The target is a TfoX/Sxy family protein from Candidatus Comchoanobacteraceae, possibly a single domain of it.

Target sequence: MDRQETISQLKKIKNIGPAMAKKLYDAEIYRLEDLIKLGAEEAYIKIDESGGFCGIHHPAYLYALEGAIIDCGWKDLPQERKHELKAFAARL

Starting nanobody (VHH), numbered sequentially along the chain: EVQLVESGGGLVQPGGSLRLSCAASGFTFSSYLMSWVRQAPGKGLEWVSYIGVSGELINYADSVKGRFTISRDNSKNTLYLQMNSLRAEDTASYYCARFSTKRGAYDVWGQGTLVTVSS

Here is the predicted structure of the unmutated complex.
């Protein structure tokens, strides 16, 4: 699949809009199965290393990735998991 | 303790049906993506299907599409696999597994339930 088609498929994932789909593609994350295998934290690191966040770390990106993996809206994640992800982002 | 227990396996003829259950305990079942994974005798593990926490995200291996249906009942902490049109190549031990987003891997496995498809 080409870039445009891949981004179109990534946008179908829960919590993943056009901007995040482009960031995933640029980080060589092309399918939901790739994201599932990495997990939210490692996927976030790959996007950051590719320059996708422009040095700006925001826990909402991690919440979106986590929810994409488990099929949960990013606002509805368990509070304990949100706390862990927020702490992870703060250490970067 | 975190536990997954499969049931519902048995001997069935080709073309037959079985329904597998996986009872979860010791964790918040509704917060985890769950999968069925199978292992044919003497073979490696083969992923079969996964289902997301809301039941909206569902996927199947090509070898079982159209024949198997994964479902979950979060109020009963139970994962299901309805297997129809069974074939000899479906003979395997079937495991349910909990996915850990922290590890990017399945971190809790059941003991498995044996499905044998034979004339």
């Amino acid at each position: 699949m080409d870039r445009q088609e891949t981004i179109s498929q990534l946008k179908k994932i829960k919590n993943i809009g056009p901007a995040m789909a482009k960031k995933l593609y640029d980080a060589e994350i092309y399918r939901l199965e790739d994201l599932i295998k990495l997990g939210a934290e490692e996927a976030y690191i790959k996007i950051d290393e590719s320059g996708g966040f422009c040095g700006i770390h925001h826990p909402a990106y991690l919440y979106a990735l986590e929810g994409a993996i488990i099929d949960c809206g990013w606002k509805d994640l368990p509070q304990e998991r949100k706390h862990e992800l927020k702490a992870f982002a703060a250490r970067l | 303790e975190v536990q997954l227990v499969e049931s519902g396996g048995g001997l069935v003829q080709p073309g037959g049906s079985l329904r597998l259950s996986c009872a979860a305990s010791g964790f918040t079942f509704s917060s985890y993506l769950m999968s069925w994974v199978r292992q044919a005798p003497g073979k490696g593990l083969e992923w079969v299907s996964y289902i997301g926490v809301s039941g909206e995200l569902i996927n199947y291996a090509d070898s079982v599409k159209g024949r198997f249906t994964i479902s979950r009942d979060n109020s009963k902490n139970t994962l299901y696999l309805q297997m129809n049109s069974l074939r000899a190549e479906d003979t395997a031990s079937y495991y349910c597994a909990r996915f850990s987003t922290k590890r990017g891997a399945y971190d809790v496995w059941g003991q498995g339930t044996l499905v044998t498809v034979s004339s």

All structures and binding outcomes here were computed predictions, and none was measured.

## Variant 1: position 101

The substitution was T to L at position 101, in the binder's CDR3. T101 hydrogen-bonded to target E66 and packed against target E66 and I69. The variant came out far behind the starting design in the prediction, and the complex could not be modelled reliably. Leucine is larger and has no hydroxyl to offer the glutamate, and either difference may have mattered.

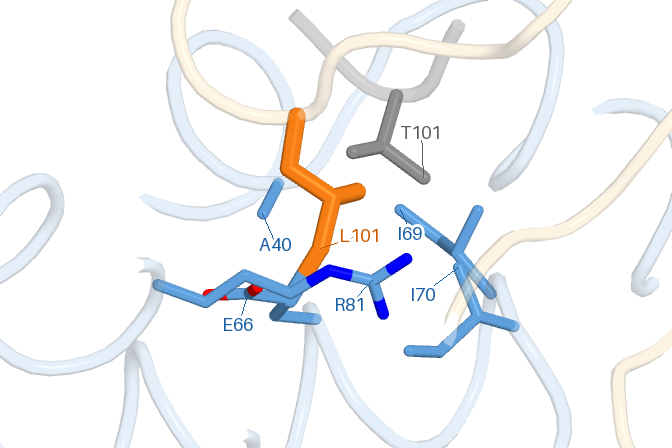
T to L at position 101 near target E66, I69 and R81, with the old side chain gray, the new one orange and target residues blue. In every panel, a dashed line is a polar contact in that particular model; the text follows the consensus of the predictions, so the two can differ.

## Variant 2: position 56

In CDR2, the substitution was E to T at position 56. E56 formed a salt bridge with target K14 and a backbone hydrogen bond to target D71, while sitting close to that aspartate's like charge. The variant was predicted to bind more weakly than the parent. Its placement was uncertain, so the cause stayed open, although a neutral threonine could not have kept the salt bridge.

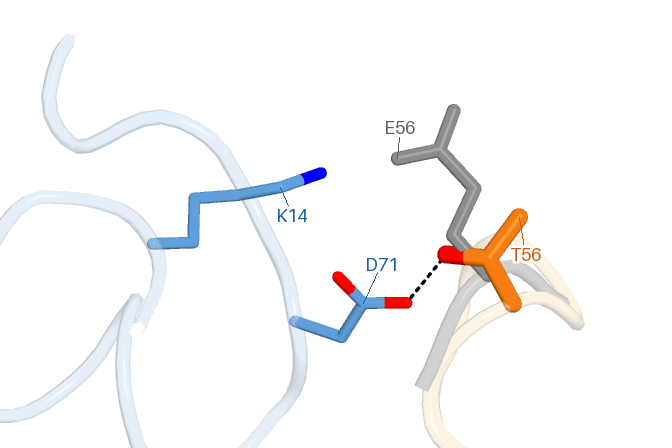
E to T at position 56, with target K14 and D71.

## Variant 3: position 99

F to R at position 99 replaced a CDR3 ring that lay against target I36 and I69. This made a poorer predicted binder, with no dependable binding geometry. A charged guanidinium group was probably a bad match for the hydrocarbon side chains of those isoleucines.

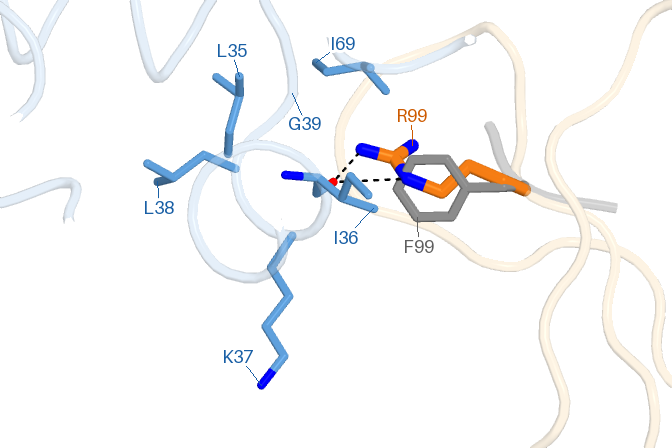
F to R at position 99, with target I36, K37, I69 and nearby residues.

## Variant 4: position 31

The substitution was S to L at position 31, in CDR1, where the serine only grazed target I70 and P78. It was computed to be strongly unfavorable, and the model did not settle on a binding mode. The serine's faint contacts did not explain so large an effect.

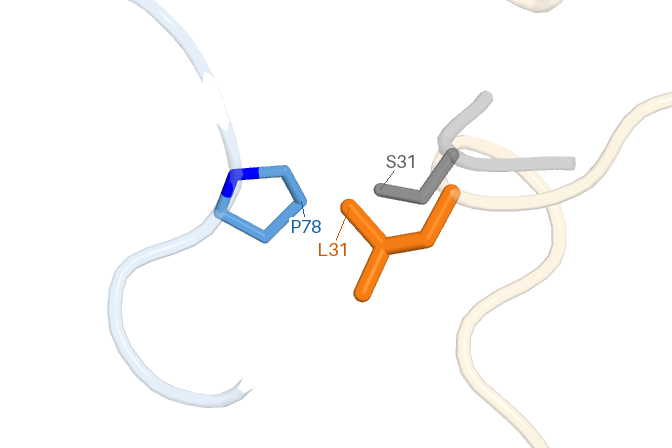
S to L at position 31, beside target P78.

## Variant 5: position 99

F to V at position 99 put a small branched side chain in place of the ring resting on target I36 and I69. Predicted binding was much weaker than the parent's, and no trustworthy arrangement emerged. Valine is hydrophobic, but it was probably too short to cover the same surface.

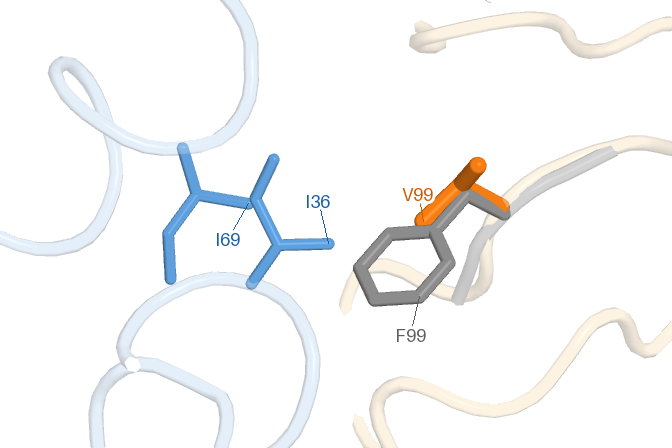
F to V at position 99, laid onto the parent's pose, with target I36 and I69.

## Variant 6: position 99

F to W at position 99 enlarged the aromatic group that contacted target I36 and I69. The variant came out ahead in the prediction and became the parent.

W99 packed against target I36 and K37, leaving I69. Elsewhere, binder G55 gained a backbone hydrogen bond to target D71, and binder L33 lost its packing on target I70. Taken with the arginine and valine results, this suggested that the helical surface around target I36 suited a broad, uncharged ring.

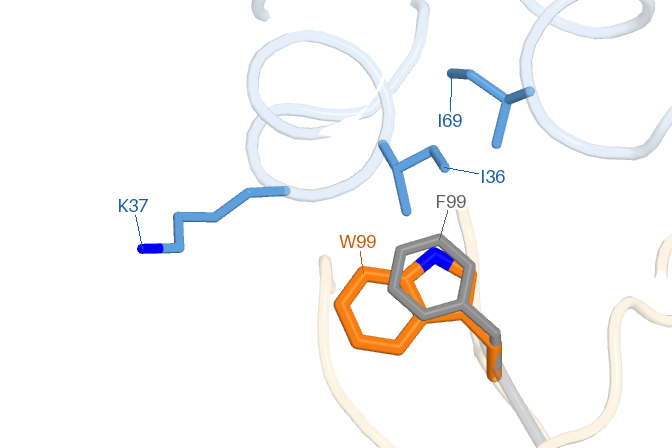
F to W at position 99, with target I36, K37 and I69.

## Variant 7: position 104

G to V at position 104 added a side chain in CDR3, where the glycine had only brushed target K37. The variant was predicted to bind much more tightly and was carried forward as the parent.

V104 packed against target K37 and L38, and binder K102 came to rest on target E84. The compact valine probably filled space that glycine had left empty, meeting the leucine and the hydrocarbon stem of the lysine. It may also have stiffened the loop.

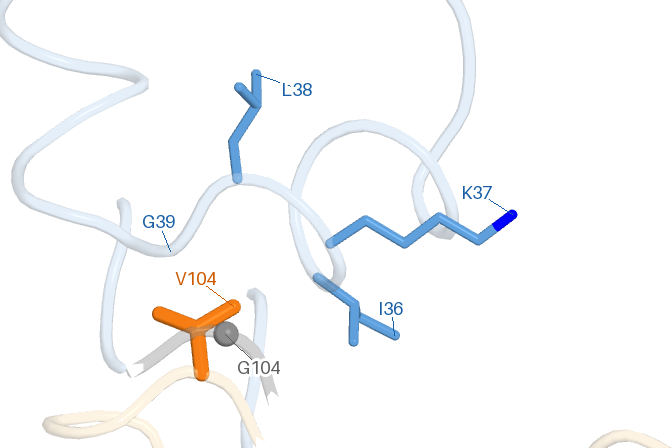
G to V at position 104, with target I36, K37, L38 and G39.

## Variant 8: position 56

E to N at position 56 removed the charge that paired with target K14 and lay close to target D71. The substitution was computed to be unfavorable.

N56 kept the backbone hydrogen bond to target D71 but had no salt bridge, and binder S54 and G55 lost their backbone hydrogen bonds to the same aspartate. As with threonine, relieving the repulsion with a neutral residue apparently did not make up for what was lost.

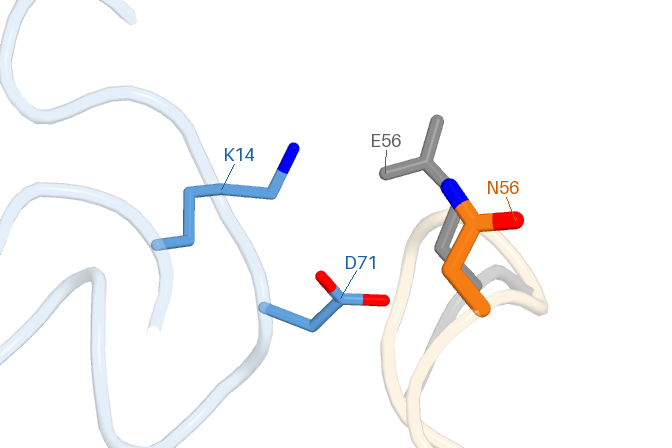
E to N at position 56, with target K14 and D71.

## Variant 9: positions 56 and 105

This variant combined E to K at position 56 with A to S at position 105. E56 still had its salt bridge to target K14 and its backbone bond to target D71, whereas A105, in CDR3, had no consistent target contact. The pair gave a better predicted binder, and the new parent kept both substitutions.

K56 made only glancing contact with target D71, and S105 made no lasting contact. Binder T101 gained a backbone hydrogen bond to target R81. The salt bridge and the backbone bonds from positions 54 to 56 disappeared, so none of them was indispensable. A positive charge near the aspartate may have helped, or the serine may have adjusted CDR3, but neither substitution was tested alone.

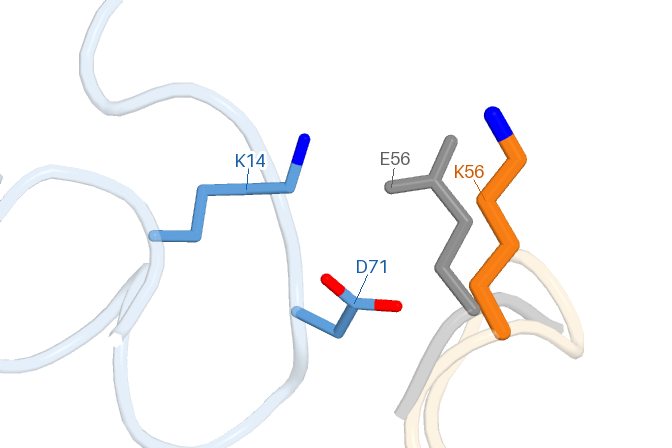
E to K at position 56, with target K14 and D71.

## Variant 10: position 50

The substitution was Y to R at position 50, in CDR2. Y50 hydrogen-bonded to target E33 and lay against target I36. The variant fell behind the parent in the prediction.

R50 formed a salt bridge with target E33 and still packed on I36, but binder N59 lost its hydrogen bond to E33. The arginine may have competed with N59 for the glutamate, and an exposed salt bridge often repays little of the cost of removing water from its charges.

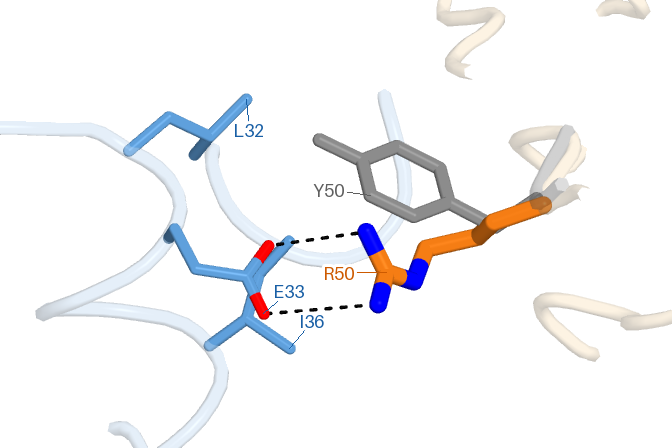
Y to R at position 50, with target L32, E33 and I36.

## Variant 11: positions 50 and 104

Y to L at position 50 came together with V to M at position 104. Y50 contacted target E33 and I36, and V104 in this parent packed against target K37, L38 and G39. The result was a much poorer predicted binder whose position on the target was unresolved. Leucine could not supply tyrosine's hydrogen bond, and methionine is longer and more flexible than valine, but the effects could not be separated.

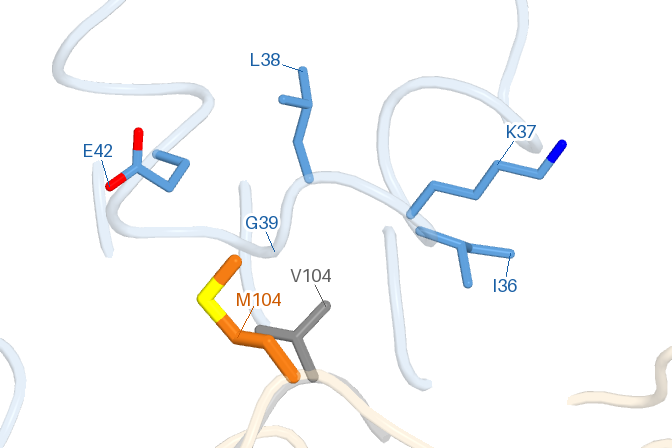
V to M at position 104, with target K37, L38, G39 and nearby residues.

## Variant 12: position 54

S to K at position 54 replaced a CDR2 serine that hydrogen-bonded to target D71. Binding was predicted to weaken.

K54 hardly reached the aspartate, and binder V53 lost its packing against target C72. Despite its complementary charge, the long lysine formed no salt bridge. The short hydroxyl was probably better placed for this close approach to the target's loop.

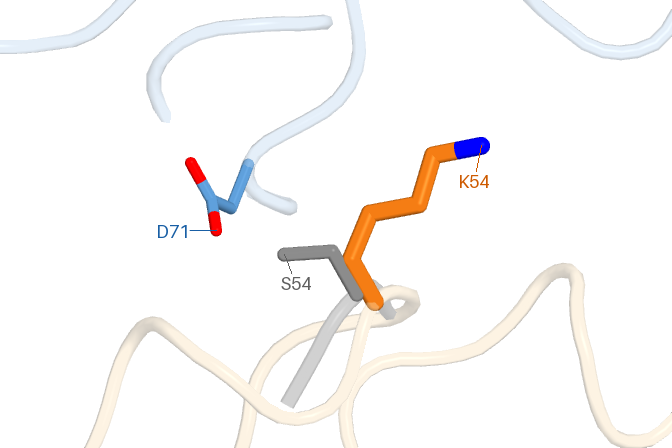
S to K at position 54, beside target D71.

## Variant 13: positions 31 and 52

The substitutions were S to N at position 31 and G to S at position 52. S31 lightly touched target I70 and P78, and G52, in CDR2, lightly touched target I70 and D71. Together they were computed to be highly unfavorable, leaving no credible model of the complex. Both added bulk near target I70, but the loss could not be assigned to either one.

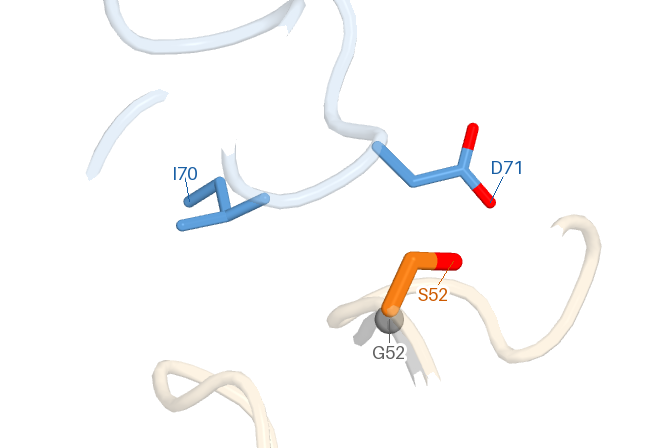
G to S at position 52, laid onto the parent's pose, with target I70 and D71.

## Variant 14: position 52

G to Y at position 52 introduced a large ring where the glycine skimmed target I70 and D71. The variant came out far behind in the prediction and could not be placed with confidence. Neighboring binder V53 made a backbone-to-backbone hydrogen bond with target I70 in the parent, and chains that close may have left no room for a ring.

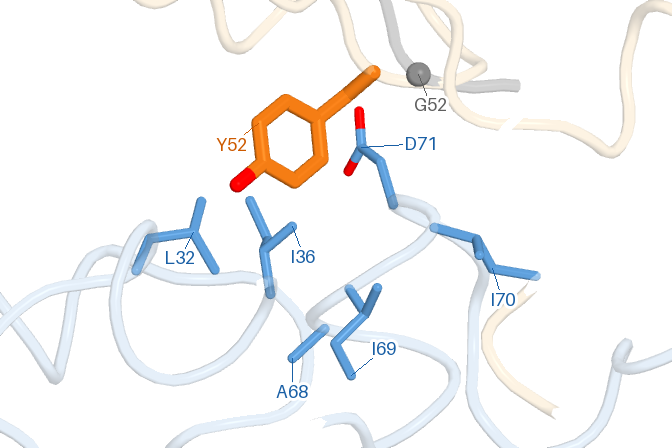
G to Y at position 52, with target I69, I70, D71 and nearby residues.

## Variant 15: positions 57 and 99

L to H at position 57 was paired with W to M at position 99. L57, in CDR2, packed against target L32 and D71 and made a backbone hydrogen bond to D71. W99 in this parent rested on target I36. The variant was predicted to bind far more weakly, and its orientation was ambiguous. A more polar residue at 57 or the missing ring at 99 could each have disrupted hydrophobic packing.

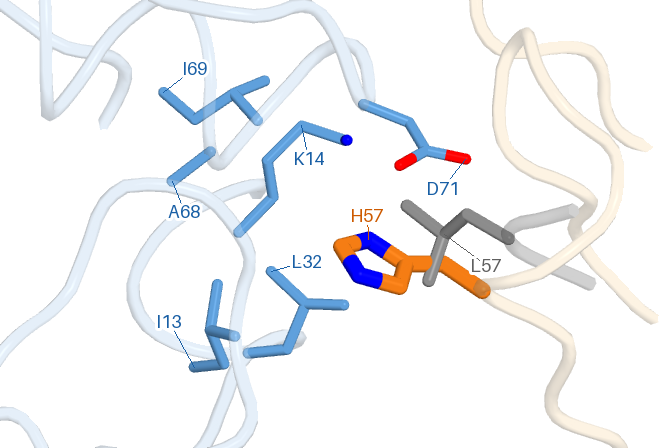
L to H at position 57, with target K14, L32, D71 and nearby residues.

## Variant 16: position 52

G to I at position 52 placed a branched aliphatic side chain at the glycine's light contact with target I70 and D71. This was a far poorer predicted binder, with no well-defined complex. Every side chain tried here had accompanied a large loss, suggesting that the site needed glycine's small size or its backbone flexibility.

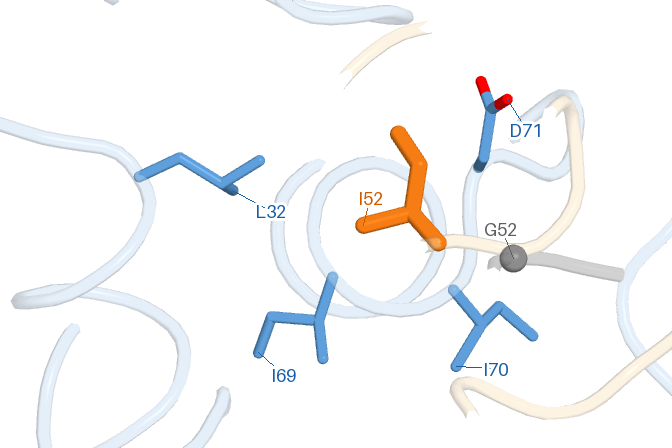
G to I at position 52, with target L32, I69, I70 and D71.

## Variant 17: position 104

The substitution was V to W at position 104, where the valine sat against target K37, L38 and G39. It was computed to be very unfavorable, and the binding mode became uncertain. Since valine had improved on glycine, the likely reading was that the space held a small hydrophobic group but not an indole.

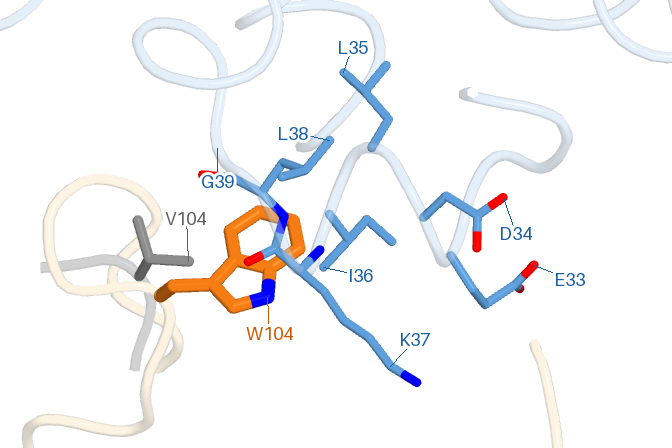
V to W at position 104, laid onto the parent's pose, with target residues E33 through G39.

## Variant 18: position 56

K to R at position 56 kept the positive charge of a residue in marginal contact with target D71. Predicted binding fell far below the parent's.

R56 lay close to the like charge of target K14, a proximity not seen with lysine. Repulsion was a plausible contributor, and the result suggested that where the charge ended up mattered as well as its sign.

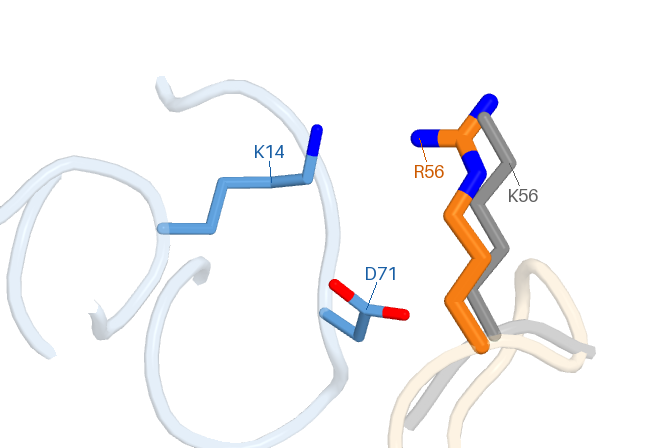
K to R at position 56, with target K14 and D71.

## Variant 19: positions 99 and 102

W to E at position 99 was combined with K to R at position 102, both in CDR3. W99 packed on target I36, and K102 in this parent both packed against target E84 and formed a salt bridge with it. The variant came out well behind, by a large predicted margin, with no convincing bound arrangement. A carboxylate against isoleucine fitted poorly with the earlier results at 99, although the arginine may also have contributed.

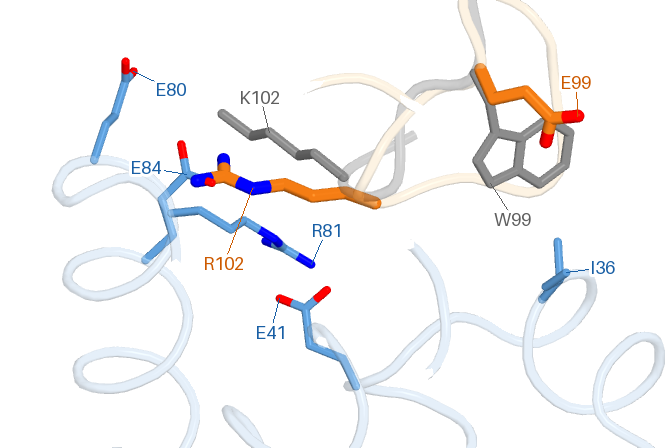
W to E at position 99 and K to R at position 102, laid onto the parent's pose, with target I36, R81, E84 and nearby residues.

## The final design

The best design was variant 9, carrying E to K at position 56, F to W at position 99, G to V at position 104 and A to S at position 105. It was predicted to bind much more tightly than the starting nanobody, with moderate confidence in the modelled interface.

Final sequence: EVQLVESGGGLVQPGGSLRLSCAASGFTFSSYLMSWVRQAPGKGLEWVSYIGVSGKLINYADSVKGRFTISRDNSKNTLYLQMNSLRAEDTASYYCARWSTKRVSYDVWGQGTLVTVSS

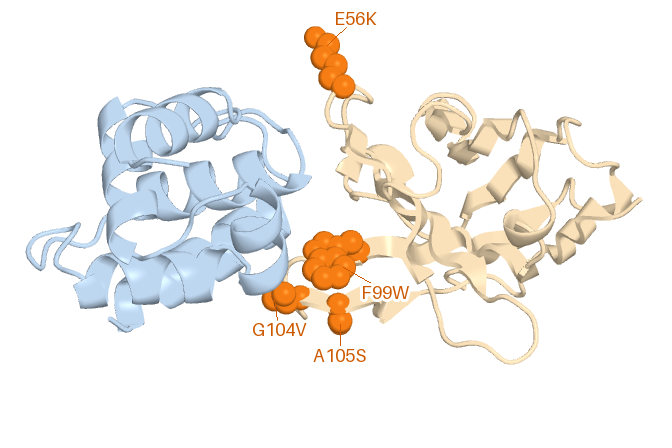
The whole final complex, with the target pale blue, the binder pale orange and side chains that differ from the start as orange spheres.

## What the predictions favored

On the target's helical surface, the predictions favored hydrophobic groups of the appropriate size from CDR3: tryptophan at binder position 99 against target I36, and a compact valine at 104 against target K37, L38 and G39. Binder T101 supplied hydrogen bonds to target E66 and R81, and binder K102 paired with target E84.

In CDR2, the favored arrangement stayed close to target I70, D71 and C72, with glycine at 52, a short hydroxyl at 54, and V53 and L57 providing both packing and backbone hydrogen bonds. Target E33 was served by neutral partners, binder Y50 and N59. Lysine at 56 was favored only as tested, alongside serine at 105. Binder V53, L57, N59 and K102 were never changed alone, so their roles rested mainly on modelled contacts.

The predictions argued against added bulk at binder positions 31 and 52, a small or charged residue at 99, leucine at 101, a large ring at 104, and arginine at 56 near target K14. Long positive side chains at 50 and 54 were also disfavored, even though both faced acidic target residues.